Computed Mutations in a Nanobody Against an Oleidesulfovibrio Response Regulator

A single arginine supplies the only positive charge in an otherwise acidic patch on the target, a response regulator receiver protein from Oleidesulfovibrio. Around it lie six acidic residues, one exposed tyrosine and a few small or greasy side chains, spread over two helices, a strand and the neighboring loops. The binder is a nanobody, which meets its target mainly through three loops, CDR1, CDR2 and CDR3. The structures here are models, and the outcomes are calculated rankings of the interface, not measurements of binding.

Target sequence: MATILIADDDPVTRTTLSIMLEDEDHEVYEAADSAETLDLLETTEPHVVFMDMVLPDCEAGEGITRVRRAAPAVTIIAMTGQPDTARFSAMARDAGCKECLIKPFEKNRVLALTRKVLAARGHKV
Starting nanobody sequence: QVQLVESGGGLVQAGGSLTLSCVASGRPISKFTMGWFRQAPGKEREFVAAIRPIGGTTNYADSVKGRFTISRDDAKNTVYLQMNSLKPEETAVYYCAASPRPYPSTSEEEYRYWGQGTQVTVSS

Modelled complex:
Amino acid sequence: MATILIADDDPVTRTTLSIMLEDEDHEVYEAADSAETLDLLETTEPHVVFMDMVLPDCEAGEGITRVRRAAPAVTIIAMTGQPDTARFSAMARDAGCKECLIKPFEKNRVLALTRKVLAARGHKV
Amino acid sequence: QVQLVESGGGLVQAGGSLTLSCVASGRPISKFTMGWFRQAPGKEREFVAAIRPIGGTTNYADSVKGRFTISRDDAKNTVYLQMNSLKPEETAVYYCAASPRPYPSTSEEEYRYWGQGTQVTVSS
């Protein structure tokens, strides 16, 4: 069990991911922009943040930079959509994020990636 | 999984008062925004009130401001709606809801967990 934060302005995406992760007994919180994400970092202390590359209140990729500055120990999984997957994946790596989830995503991909990052943090998977 | 169970509904005279309760189980509500919605016969479910986990700030529909008060007791895993000066048009099924977002909009799509509802009937 881990604490996971989802930052995406699309409520369908947030609900879909939350259901997948709660089915694995994770504690899941949701944010719609970078400002909400930063507020939740302080109060929930998540282990993992799923973060959309595009958020309404900052430049693409800037959300990752803000989270890394505020909570350096948090693992970030970037989320990106088509058509610019390669560009956004490169932007995520430049911001210090090594894991990327491409939309539309499948449950088994989400769960496998989550287990990978949690194992790297020393969590029971 | 969060299970929500409303209680306290019933028949009340116009101008009267009623307190609704919503008891949560499965997980603590301390990290959720808790809300109340209502659905009158033949109408869409509408937002009534919400109370946030951080700072405990509240938000109310304009039609109930000053008459309704939402509160939470995280130690009892319970949310309350105090309804004063009730009007016949407030006859509805009242639903408790929980959102994992700290600042959900007033749209019901932002709320993940829902109770089964409790009937409130305000007679003239």

Numbering runs sequentially along each chain. On the target, the arginine is R14, the tyrosine is Y29, and the acids are E22, D25, E27, E30, E36 and D39. The starting nanobody had no reliably modelled pose, so the contacts of its residues were unknown. Each trial began from the best design so far.

Trial 1 made the mutation R to N at position 27, in CDR1 of the nanobody. Predicted affinity fell, and R27 was kept. Neither version had a dependable pose, so no contact can be blamed. Asparagine is polar but uncharged, and losing a positive charge near an acidic surface may have been costly.

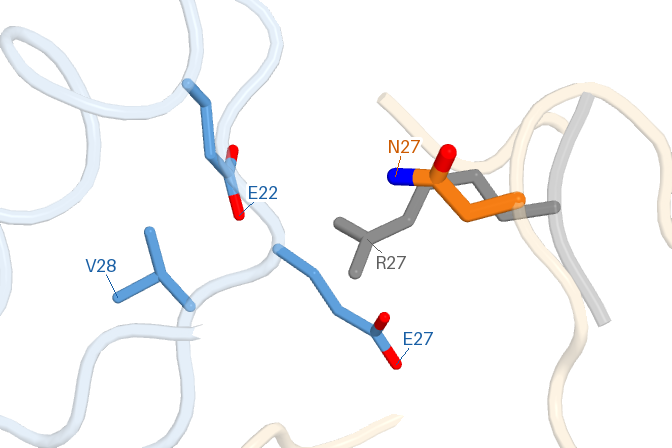
Close-up of R27N, with the old side chain in gray, the new one in orange and target residues E22, E27 and V28 in blue. Each close-up shows one of several predicted models, with close polar atoms joined by dashes; the text follows the consensus of the predictions, so the two can differ.

Trial 2 combined two CDR3 mutations, P to K at position 100 and R to I at position 112. The pair was disfavored by the calculation, and neither mutation was carried forward. The contacts were again uncertain before and after. Isoleucine cannot pair with the target's acids as arginine can, which may have contributed, but the trial does not separate the two changes.

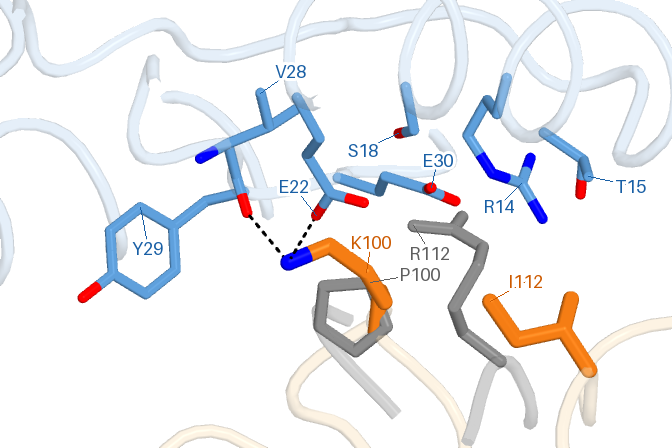
Close-up of P100K and R112I, with target residues including R14, E22, Y29 and E30.

Trial 3 tested R to Y at position 101, also in CDR3. The mutant came out behind in the prediction, so the best design so far retained R101. No trustworthy contacts were available for either side chain. Tyrosine can stack and form hydrogen bonds, but it lacks arginine's positive charge, and that is a plausible part of the loss.

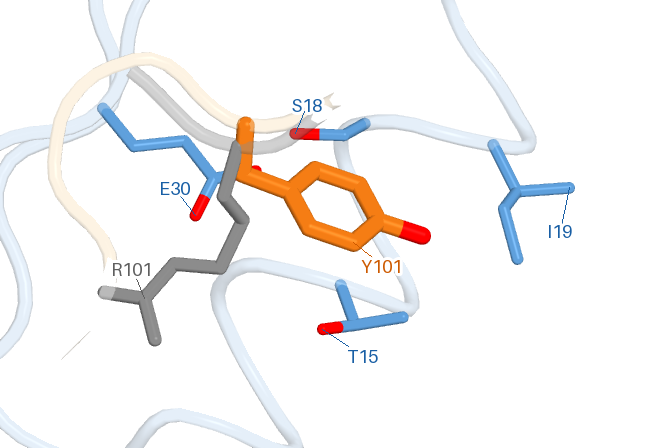
Close-up of R101Y, with the old binder laid onto the new pose and target residues T15, S18, I19 and E30 drawn.

Trial 4 paired R to Y at position 112 with Y to K at position 113, next to each other in CDR3. This version was predicted to bind worse, and both original residues stayed. The pair left the net charge unchanged but shifted the positive group by one residue. With no firm pose, one can only suggest that the place of the charge mattered as well as its presence.

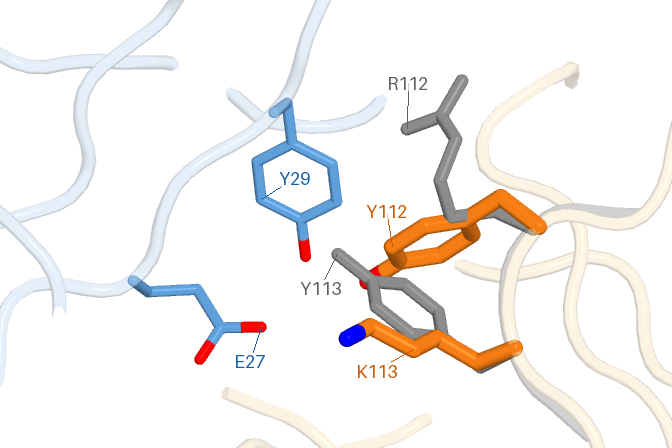
Close-up of R112Y and Y113K, with the old binder laid onto the new pose and target residues E27 and Y29 drawn.

Trial 5 joined I to L at position 54, in CDR2, with Y to G at position 103, in CDR3. Predicted affinity was essentially unchanged, and the best design so far stood as it was. The first mutation swaps one greasy side chain for another of similar size, while the second removes an aromatic ring entirely. The ring may have added little in this background, although opposing effects could also have canceled. The models gave no reliable contacts to decide between these readings.

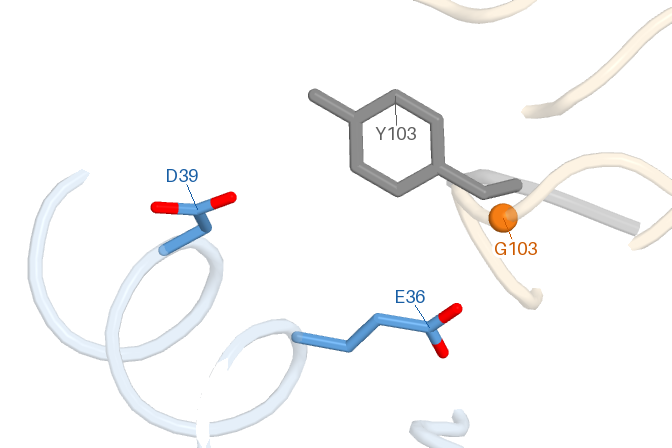
Close-up of Y103G, with target residues E36 and D39.

Trial 6 returned to position 101 with R to K. The calculation disfavored it, and R101 was again retained. Lysine keeps the positive charge, so charge alone does not seem to satisfy this position. Arginine's broader, flatter charged group, which can form several hydrogen bonds, may suit it better, though the uncertain poses could not confirm this.

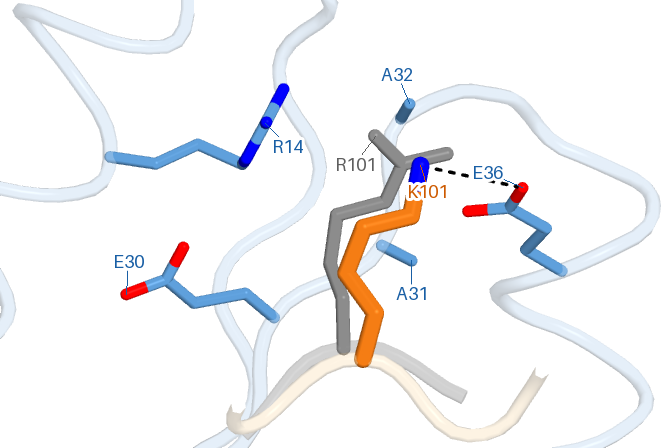
Close-up of R101K, with target residues R14, E30, A31, A32 and E36.

Trial 7 brought together P to E at position 102 and Y to D at position 113, both in CDR3. Predicted affinity fell, and neither mutation was adopted. The contacts were unresolved in both versions. The pair adds two negative charges to a loop expected to face a largely acidic patch, so repulsion is a reasonable inference, but the share of each mutation is unknown.

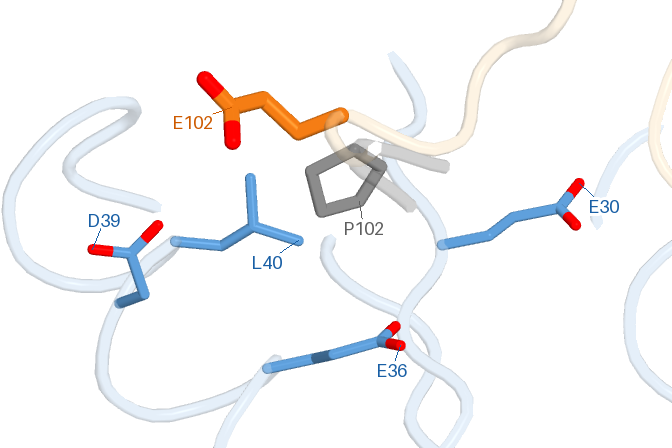
Close-up of P102E, with target residues E30, E36, D39 and L40.

Trial 8 changed P to Q at position 102 and E to V at position 110, again within CDR3. The double mutant came out behind in the prediction and was not carried forward. Glutamine replaces a compact, rigid residue with a flexible polar one, while valine removes an acid. Losing that acid may have given up a chance to pair with the target's R14, but no confident contact supported this, and the two effects cannot be separated.

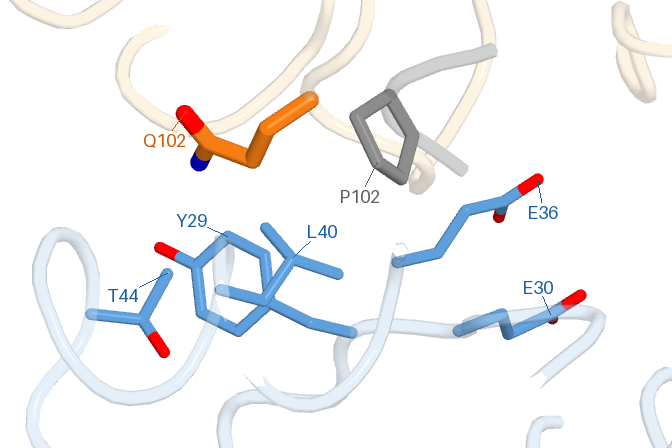
Close-up of P102Q, with target residues including Y29, E30, E36 and L40.

Trial 9 placed Y at position 100 instead of P. It was predicted to bind worse, so proline remained in the best design so far. An aromatic residue might have been expected to find a partner in the target's Y29, but the models showed no dependable contact of that kind. The side chain's larger size may have been a poor fit.

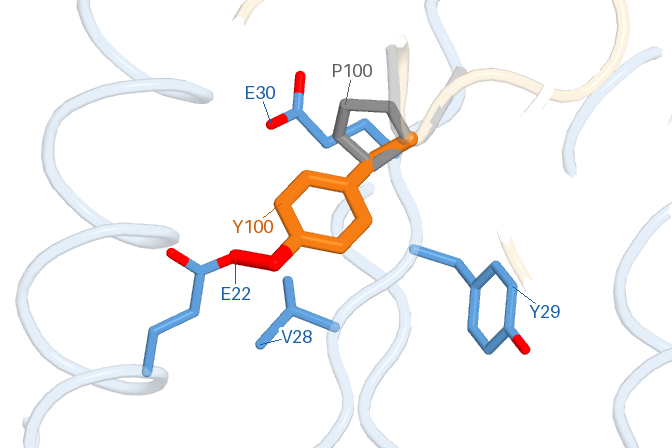
Close-up of P100Y, with target residues E22, V28, Y29 and E30.

Trial 10 replaced Y with I at position 103. The calculation found no clear difference, and Y103 was kept. Isoleucine is greasy and has no ring or hydroxyl group, so neither feature of tyrosine appeared to be essential in this background. The poses remained too uncertain to say what either side chain touched.

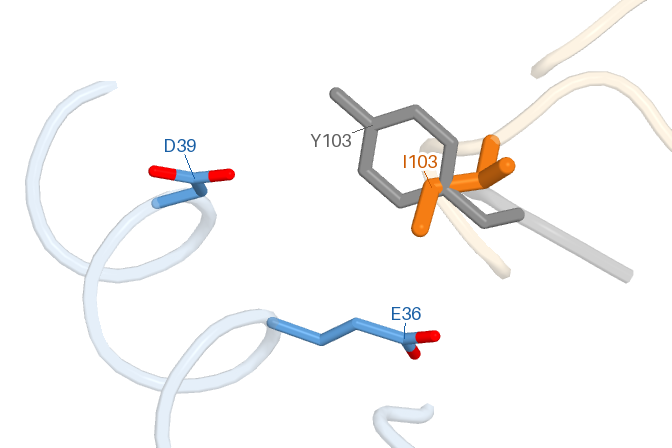
Close-up of Y103I, with target residues E36 and D39.

Trial 11 put V at position 100 in place of P. Predicted affinity rose, and V100 was carried forward. The old proline had no reliable contacts for comparison, but valine was modelled against the target's Y29 and E30, with a hydrogen bond between its own backbone and that of E30. A small greasy side chain may suit the space beside Y29 better than a large one.

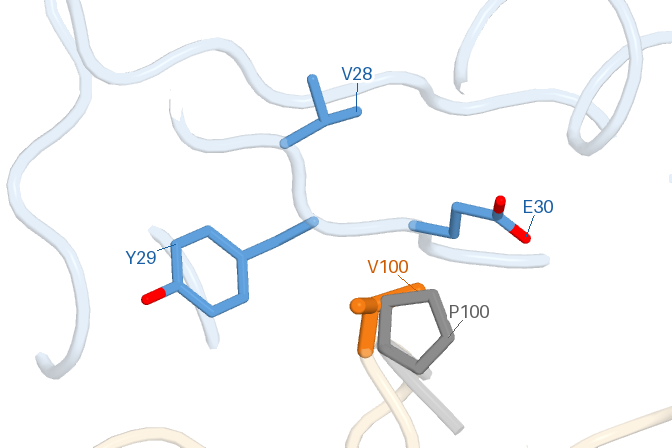
Close-up of P100V, with target residues V28, Y29 and E30.

Trial 12 combined P to M at position 53, in CDR2, with Y to R at position 103, in CDR3. The pair was strongly favored by the calculation, and both mutations joined the best design so far. P53 had made no lasting contact, whereas M53 lay against the target's L40. Y103 had rested on E36 and hydrogen-bonded to D39; R103 kept its place against E36 and formed salt bridges with both acids. Nearby, I54 gained a contact with D39, while F32 in CDR1 lost one with Y29. Greasy packing and opposite charges both fit the improvement, but the trial cannot divide the credit.

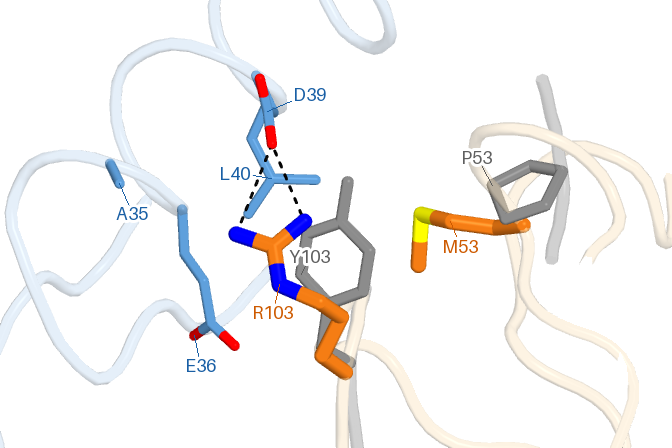
Close-up of P53M and Y103R, with target residues A35, E36, D39 and L40.

Trial 13 tested T to N at position 33, in CDR1. Predicted affinity fell sharply, and T33 was retained. Neither residue had a steady contact with the target. In the mutant, the side chain of R27 even gained a hydrogen bond to the backbone of V28, so the listed contacts do not explain the size of the loss.

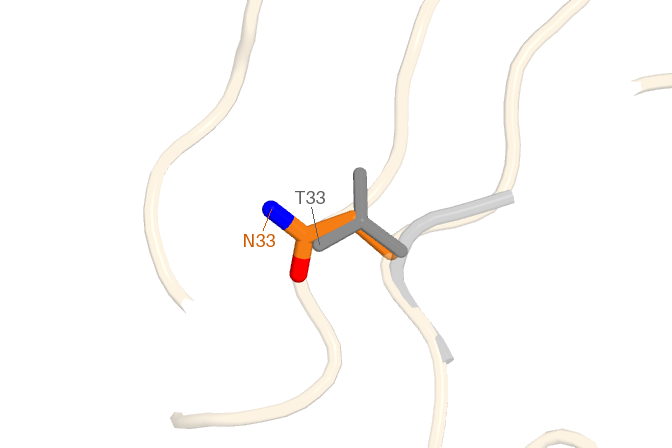
Close-up of T33N, where no target residue is near enough to be drawn.

Trial 14 introduced L at position 52, in CDR2, in place of R. This version came out ahead in the prediction, and L52 was carried forward. Neither side chain held a steady contact with the target. The gain therefore has no visible cause at the interface, and any effect on the shape of the loop would be a guess.

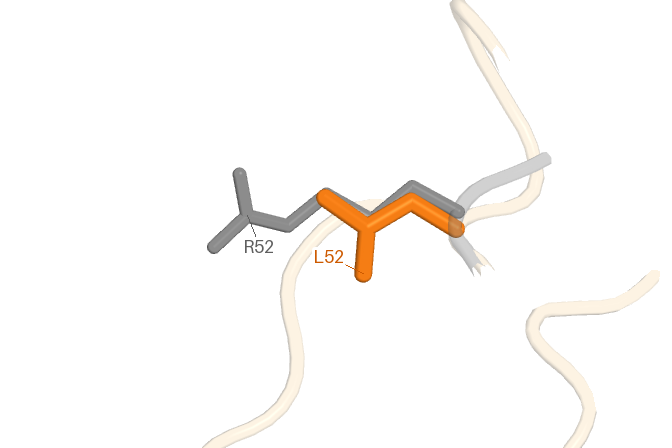
Close-up of R52L, where no target residue is near enough to be drawn.

Trial 15 joined R to Q at position 101 with Y to D at position 113, both in CDR3. The double mutant was predicted to bind far worse and was not adopted. Beforehand, R101 had packed against E36 and formed a salt bridge with it, despite sitting near the like-charged R14, and Y113 had hydrogen-bonded to E22. Afterward, neither position had a dependable modelled contact. The pair removes a positive charge and adds a negative one opposite an acidic surface, which may explain the loss, though not how much each mutation contributed.

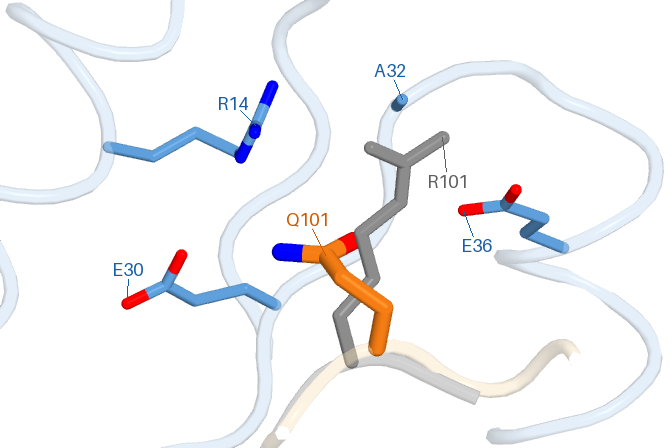
Close-up of R101Q, with target residues R14, E30, A32 and E36.

The best design overall was therefore the one reached in trial 14, carrying L52, M53, V100 and R103. It ranked far ahead of the starting nanobody in the prediction, and its modelled interface is moderately confident.

Final nanobody sequence: QVQLVESGGGLVQAGGSLTLSCVASGRPISKFTMGWFRQAPGKEREFVAAILMIGGTTNYADSVKGRFTISRDDAKNTVYLQMNSLKPEETAVYYCAASVRPRPSTSEEEYRYWGQGTQVTVSS

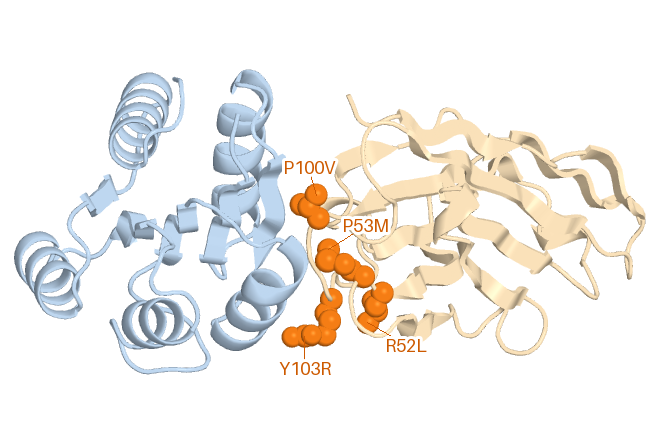
The whole final complex, with the target in pale blue, the binder in pale orange and the side chains that differ from the start as orange spheres.

Taken together, the predictions favor a binder whose CDR3 answers the target's acids with well-placed arginines. R101 pairs with E36, R103 with E36 and D39, and R112 with E22 and E30. The case is firmest at position 101, where tyrosine and lysine each lost on their own. R103 arrived together with M53, and R112 was replaced only in pairs, so their separate value is less certain. The exception to this charge pattern is E110, an acid that suits its place by pairing with the target's lone R14.

Between these charges, the predictions favor modest greasy contacts: V100 beside Y29 and E30, M53 and P102 against L40, and I54 against D39. At position 100, valine did better than proline, while tyrosine did worse. Y113 is best kept for its hydrogen bond to E22, although it was changed only alongside other residues. In CDR1, R27 and T33 are also worth keeping, the latter for reasons the contacts do not show, as with the benefit of L52. What the predictions advise against is adding acids at positions 102 or 113, giving up the arginine at 101, or placing a bulky aromatic at 100.